The starting design is a nanobody directed at an MmcQ/YjbR family DNA-binding protein from Agromyces seyonuensis.

Target sequence: MTMSAAEQFDLLADLLRADPDLDVDRRDSSLVVGERAFAHLDGTALVVLLPESRAVDLIDRDIAKPAAGDAPDGAHWVSIDDTSDWNELANEAHTFARGRLPGRES

Starting nanobody: QVQLVESGGGLVQAGGSLRLSCVVSGSISSFYFMGWYRQAPGKQRELVAAIDSGGSTFYVDSVKGRFTISKDNAKKTVYLQMNSLKPEDTADYFCNLKLGRNYRDQVWGQGTQVTVSS

Backbone model:
Amino acid sequence: MTMSAAEQFDLLADLLRADPDLDVDRRDSSLVVGERAFAHLDGTALVVLLPESRAVDLIDRDIAKPAAGDAPDGAHWVSIDDTSDWNELANEAHTFARGRLPGRES
Amino acid sequence: QVQLVESGGGLVQAGGSLRLSCVVSGSISSFYFMGWYRQAPGKQRELVAAIDSGGSTFYVDSVKGRFTISKDNAKKTVYLQMNSLKPEDTADYFCNLKLGRNYRDQVWGQGTQVTVSS
Repeated sequence: MTMSAAEQFDLLADLLRADPDLDVDRRDSSLVVGERAFAHLDGTALVVLLPESRAVDLIDRDIAKPAAGDAPDGAHWVSIDDTSDWNELANEAHTFARGRLPGRES
Repeated sequence: QVQLVESGGGLVQAGGSLRLSCVVSGSISSFYFMGWYRQAPGKQRELVAAIDSGGSTFYVDSVKGRFTISKDNAKKTVYLQMNSLKPEDTADYFCNLKLGRNYRDQVWGQGTQVTVSS
């Protein structure tokens, strides 16, 4: 079964919000933690906020492309077309926005 | 078949400006993604700025606010306007063209040297 990008984003948002330790809220097509937006759907692509070194790595490997938007120093929005990458990268962006190291931080 | 020719490098004082150009020649295909990379002596080549076919841009923090990437589709040219240059911007600057999302073919130019003296 092939899901649309919107359906994939809905599923991603539902999975993240189902875990109360993650403190994820959804505002239209955006996902936030503590008022910090970390992901949103733009057309058929997931746009995520990541540290610069990670954003550069993903762009170099053709996994991501540039995305519009204001970002804090040291952070960049990048666009992810391949929905198979969405779950991992959304979780990375959530961790980064939360300001904790990876692991059982939620 | 596709070639990239950079120009615009040179020697400039700190605080000065340079504009790099990257002209795409050969068989015309859609740009997927173009970037400027730089390599200082003894360092690995690093991404500086990028622009996709739709005009979305990316800048590393060290150049954000000072460098501007742009493209002219009619001239098949990508530019890097570099303002407020610092000695740490000294490097060989390379244009890179990525031809497709599902393919790792890239085209690199031969580079243009930028030297920023204090």

Residues are numbered sequentially along each chain, without an antibody numbering scheme. The nanobody lies against a target helix and the neighbouring loops. Its Phe58, in CDR2, rests on the target's Ala55, Val56, Ile59, Pro66 and His76, with binder Phe33, Leu47 and Ser56 sharing parts of that surface. Framework residues Tyr37 and Asp61 supply hydrogen bonds, while Lys98 and Arg101 in CDR3 form salt bridges with the target's Asp62 and Asp81, respectively.

All structures and binding effects here are computed, and only experiments could confirm them. Each trial makes one substitution in the working design, the best so far.

## Trial 1: position 58

What happens when Phe58 changes to Glu in CDR2? The modelled interaction gets weaker. The ring covered a largely nonpolar target patch around Val56, Ile59 and Pro66, and the variant has no reliable placement. Burying a carboxylate there is probably costly, so Phe58 stays.

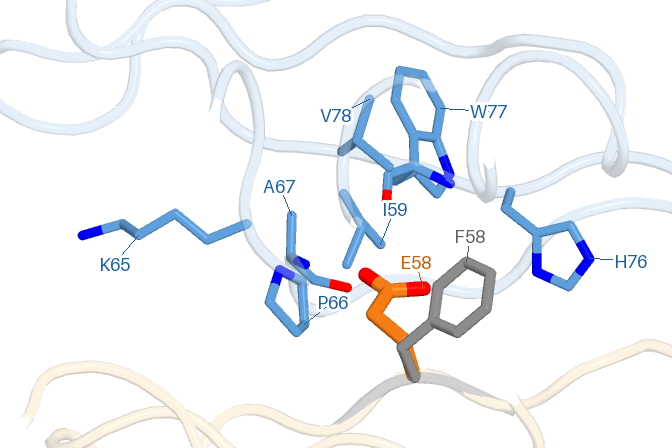
Phe58 to Glu, overlaid on the earlier pose near target Ile59, Pro66 and His76, with the old side chain gray, the new one orange and target residues blue. Throughout, dashed lines are the polar contacts of just the one model drawn; only those that persist from model to model count as bonds in the text.

## Trial 2: position 104

How does Arg104 to Val, in CDR3, fare? It underperforms in silico and is dropped. Arg104 had no lasting contact with the target, yet the variant's pose is uncertain. Losing positive charge near an acidic surface might matter, but the contacts offer no explanation.

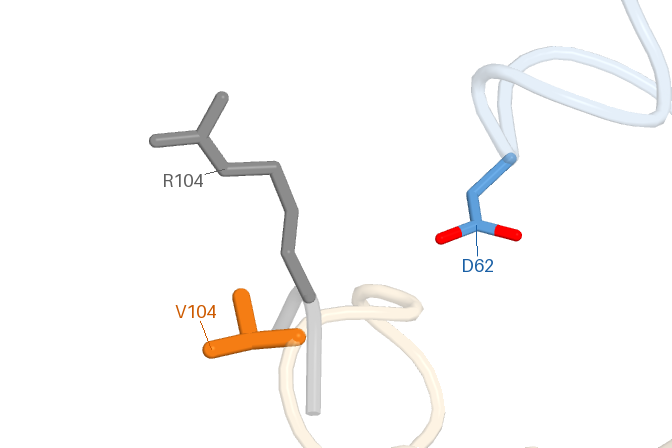
Arg104 to Val, overlaid on the earlier pose, with target Asp62.

## Trial 3: position 57

What follows from Thr57 to Met in CDR2? The predicted effect is negative. Thr57 only grazed the target's Pro66 and Ala67, and with Met no dependable pose emerges. The β-branched threonine may support the local backbone, and it is retained.

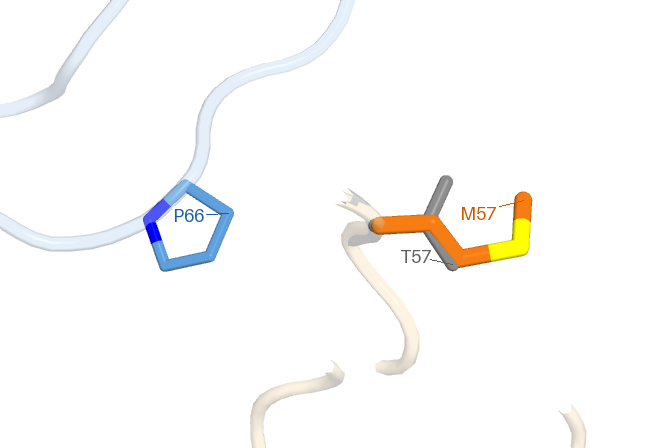
Thr57 to Met beside target Pro66.

## Trial 4: position 32

Does Tyr32 to Phe, in CDR1, make a difference? It does: the modelled interaction gets weaker, and Tyr stays. Tyr32 brushed the target's Lys65, while the Phe variant cannot be placed with confidence. Only a hydroxyl is removed, which suggests that this site prefers a polar tip.

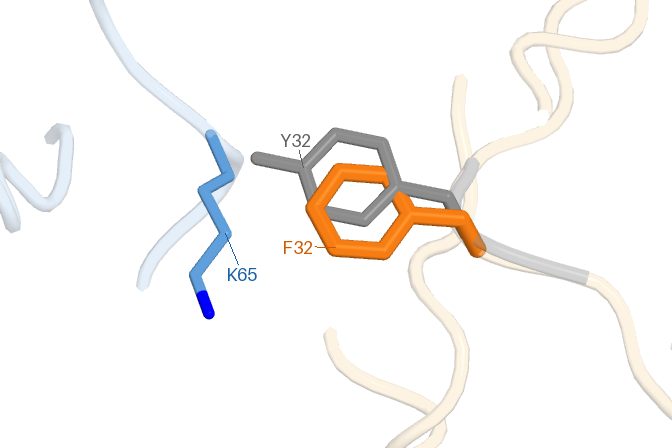
Tyr32 to Phe, overlaid on the earlier pose, with target Lys65.

## Trial 5: position 32

And what about Tyr32 to Arg? This variant outperforms the working design by a wide margin in silico and replaces it. Where Tyr merely brushed the target's Lys65, Arg32 packs against Lys65 and Asp62 and forms salt bridges with Asp62 and Asp81. Binder Phe33 also gains contact with Lys65, and binder Asp52 with Pro66, although Lys98 gives up its salt bridge to Asp62. A long, positive side chain that reaches both acids likely accounts for the gain.

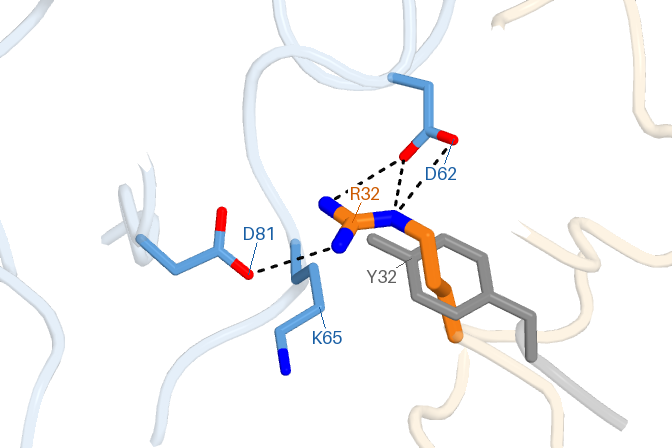
Tyr32 to Arg among target Asp62, Lys65 and Asp81.

## Trial 6: position 103

What does Tyr103 to Gly do in CDR3? The predicted effect is neutral. Tyr103 had no persistent target contact, whereas Gly103 forms a backbone hydrogen bond with the main chain of target Arg61, and binder Lys98 gains one to the backbone of Asp60. Added loop flexibility may offset these bonds. The working design keeps Tyr103.

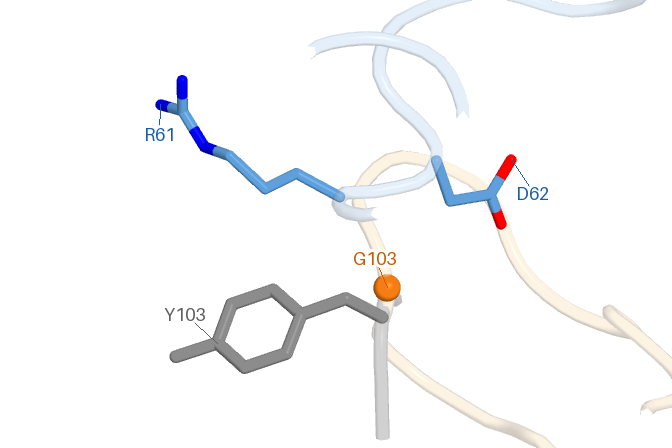
Tyr103 to Gly near target Arg61 and Asp62.

## Trial 7: position 100

How does the design respond to Gly100 to Val in CDR3? The modelled interaction gets much weaker. Gly100 lightly touched the target's Asp62, and Val holds no steady contact. So small a loss hardly explains the result; perhaps the loop needs a bend that glycine allows and valine resists. Gly100 remains.

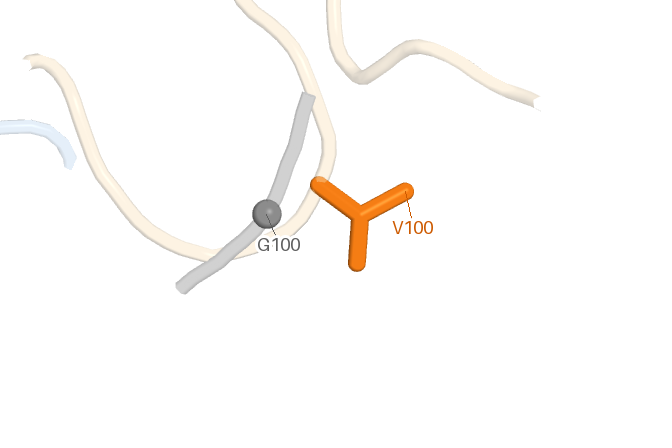
Gly100 to Val, with no target residue close enough to be drawn.

## Trial 8: position 56

What comes of Ser56 to Ile in CDR2? It underperforms in silico and is set aside. Both side chains lie against the target's Pro66 and Ala67. With Ile, however, binder Phe33 loses its packing on Lys65 and Pro66, and binder Asp52 loses Pro66. The extra bulk seems to hold these neighbours off the target loop, and a new hydrogen bond from Lys98 to the backbone of target Asp60 does not compensate.

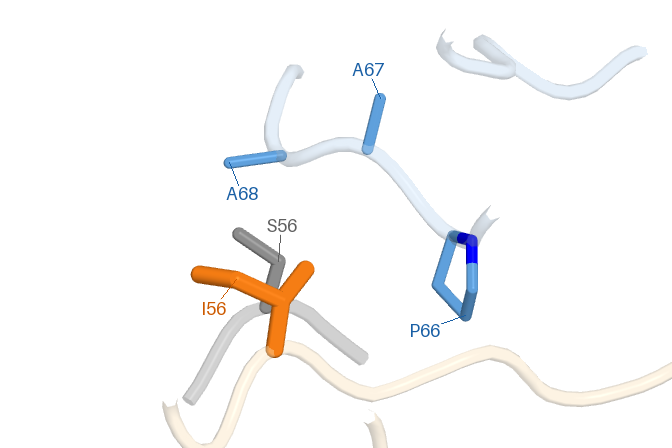
Ser56 to Ile beside target Pro66, Ala67 and Ala68.

## Trial 9: position 34

What is the effect of Met34 to Pro in CDR1? The predicted effect is strongly negative. Neither residue keeps contact with the target, but the nanobody adopts a different pose. This position usually points into a nanobody's core, where proline could disrupt both packing and backbone hydrogen bonding. Met34 is kept.

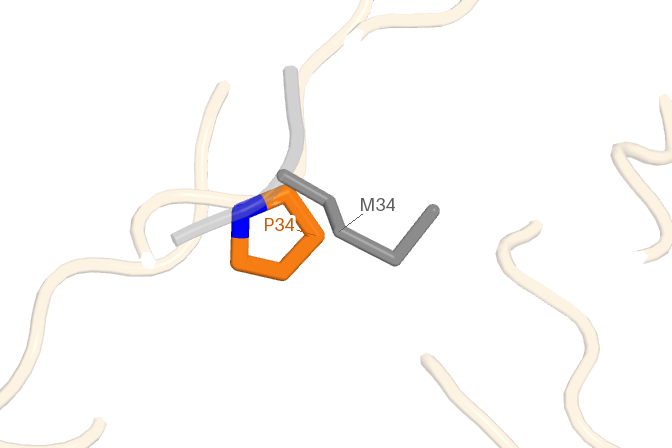
Met34 to Pro, with the old binder overlaid on the new pose and no target residue near enough to show.

## Trial 10: position 52

How does the binder's Asp52 to Val, in CDR2, turn out? The modelled interaction gets far weaker, so Asp stays. Asp52 lay against the target's Pro66, and the variant finds no reliable pose. Although Val might seem a natural partner for proline, the carboxylate may be needed to organize CDR2 or to complement nearby target Lys65.

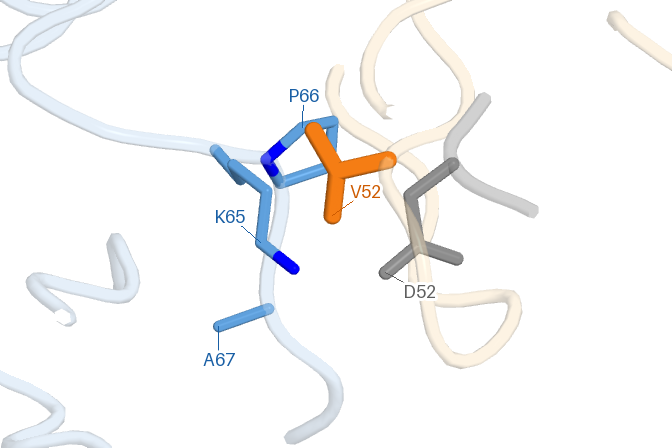
Asp52 to Val, overlaid on the earlier pose, with target Lys65, Pro66 and Ala67.

## Trial 11: position 52

What about Asp52 to Gly instead? It also underperforms heavily in silico and is discarded. The side chain that met target Pro66 is gone, and the placement is again uncertain. Since Gly adds no bulk, crowding cannot explain both results, which points to something Asp itself provides.

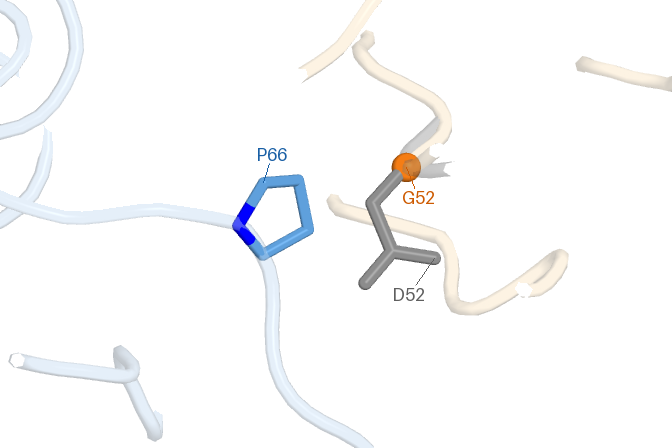
Asp52 to Gly, overlaid on the earlier pose, with target Pro66.

## Trial 12: position 101

Where does Arg101 to Phe, in CDR3, lead? The predicted effect is sharply negative. In the working design, Arg101 forms salt bridges with the target's Asp81 and Asp82. Phe can make neither, and no convincing pose results. This acidic loop appears to need a positive partner, and Arg101 stays.

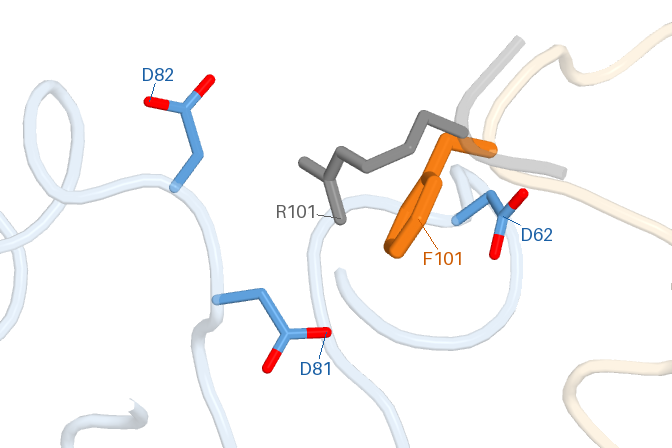
Arg101 to Phe near target Asp62, Asp81 and Asp82.

## Trial 13: position 58

What happens with Phe58 to Leu? The modelled interaction gets much weaker, and Phe is retained. Leu is also nonpolar, yet the variant has no trustworthy placement. Hydrophobicity alone seems insufficient: spanning the target from Ala55 and Ile59 to Pro66 and His76 probably takes a broad, flat ring.

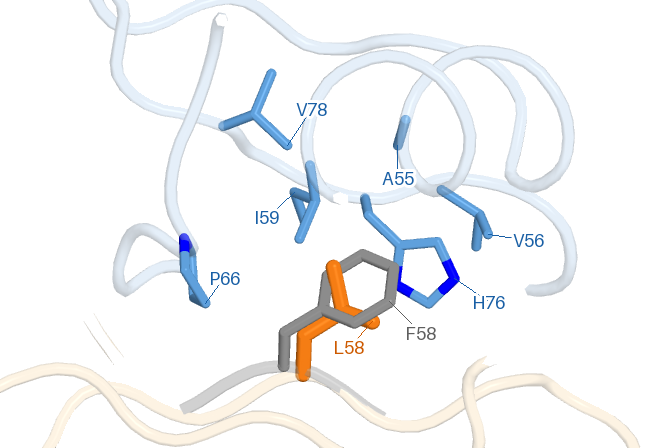
Phe58 to Leu among target Ala55, Val56, Ile59, Pro66 and His76.

## Trial 14: position 58

And Phe58 to Asn? In silico it underperforms by a large margin and is not adopted. The ring's packing gives way to an uncertain pose. Asn is small and polar, and its result, like those of Glu and Leu, fits a patch that prefers an aromatic side chain.

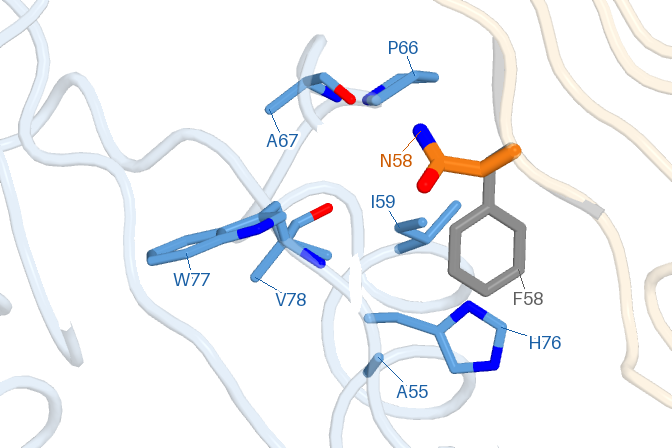
Phe58 to Asn, overlaid on the earlier pose, with target Ala55, Ile59, Pro66 and His76.

## Trial 15: position 33

What does Phe33 to Thr bring to CDR1? The predicted effect is positive, and Thr33 joins Arg32 in the working design. Phe33 packed against the target's Ile59, Lys65 and Pro66, whereas Thr only skims Asp62, Lys65 and Pro66. Binder Asp52 now reaches Lys65, and Lys98 packs against target Asp60 and hydrogen-bonds to its backbone. In exchange, Arg32 loses its packing on Lys65 and Arg101 its salt bridge with Asp81. The smaller side chain may let its neighbours settle more favorably.

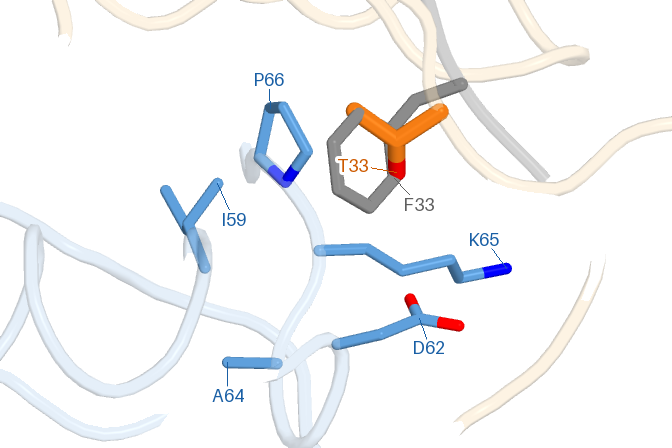
Phe33 to Thr near target Ile59, Asp62, Lys65 and Pro66.

## Trial 16: position 59

How does Tyr59 to Trp fare in CDR2? The modelled interaction gets weaker. Both rings make only glancing contact with the target's Glu52 and His76, so the contacts leave the decline unexplained. Trp may simply fit less well within the nanobody, and Tyr59 stays.

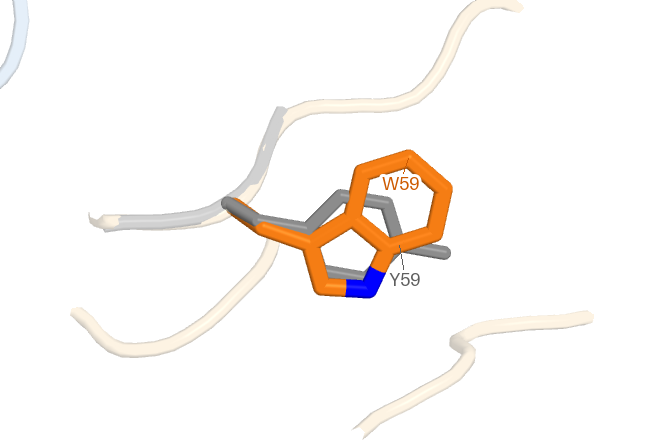
Tyr59 to Trp, with no target residue close enough to be drawn.

## Trial 17: position 52

What results from Asp52 to Phe? The predicted effect is strongly negative, and Asp is kept. By now it packs against both Lys65 and Pro66 of the target, while the Phe variant cannot be placed reliably. The ring may crowd this loop, but the feature shared with Val and Gly is loss of the carboxylate.

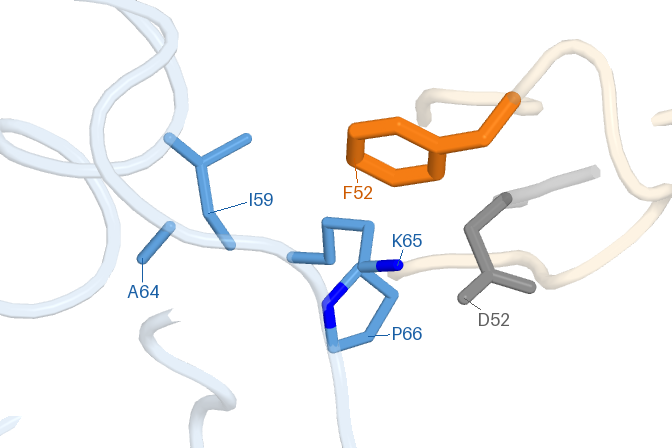
Asp52 to Phe near target Ile59, Lys65 and Pro66.

## Trial 18: position 59

Does Tyr59 to His change the picture? The modelled interaction is essentially unchanged. His grazes the target's Glu52 and His76 just as Tyr does, and binder Arg101 gains some packing on Asp82. This peripheral site seems to tolerate a smaller polar ring without benefiting, so the working design keeps Tyr59.

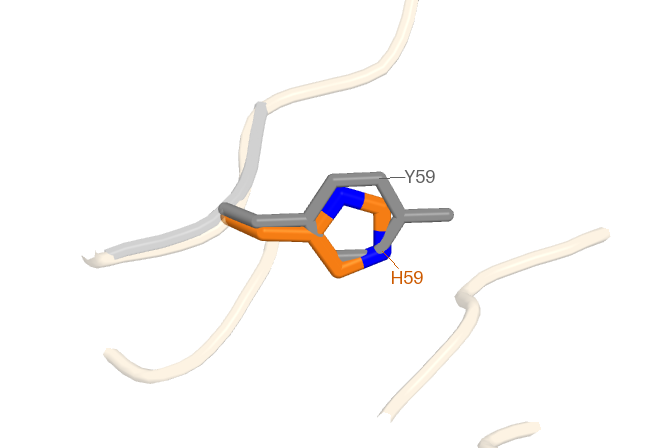
Tyr59 to His, with no target residue near enough to show.

## The final design and what the target favors

The best design overall carries Tyr32 to Arg and Phe33 to Thr. It far outperforms the starting nanobody in silico, and its interface is predicted with confidence.

Final nanobody: QVQLVESGGGLVQAGGSLRLSCVVSGSISSFRTMGWYRQAPGKQRELVAAIDSGGSTFYVDSVKGRFTISKDNAKKTVYLQMNSLKPEDTADYFCNLKLGRNYRDQVWGQGTQVTVSS

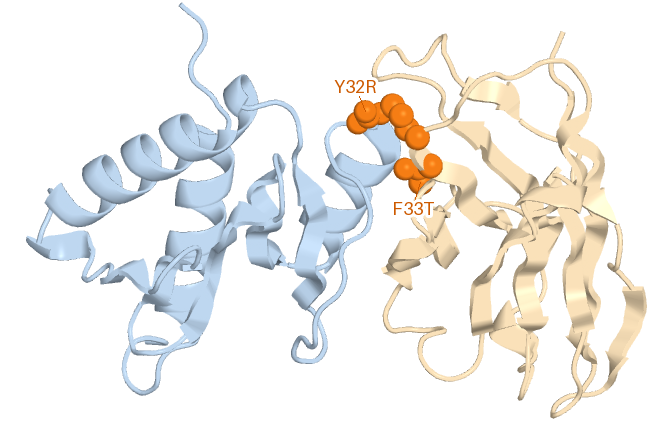
The whole final complex, with the target pale blue, the binder pale orange and the side chains that differ from the start as orange spheres.

The predictions favor an aromatic anchor on the target's nonpolar patch. Binder Phe58 covers Ala55, Val56, Ile59, Pro66 and His76, with Leu47 alongside on Val56 and Ile59. The framework also contributes hydrogen bonds, from Tyr37 to target Asp60 and from Asp61 to target Glu52, Gly74 and His76, though these positions are untested.

For the target's acidic residues, the predictions favor long, positive side chains. Binder Arg32 pairs with Asp62 and Asp81, Arg101 pairs with Asp82 and Asp85, and Lys98 lies against Asp60 and Asp62. Along the target's Lys65 to Ala67 loop, they favor compact polar residues: Thr33, Asp52 and Ser56.

The changes to avoid, by these predictions, are losing the ring at binder position 58, removing the charge at 52 or 101, and adding bulk at 56 or 57. Met34, Gly100 and Arg104 are also worth preserving, since replacing them weakens the modelled interaction even though they make little or no direct contact.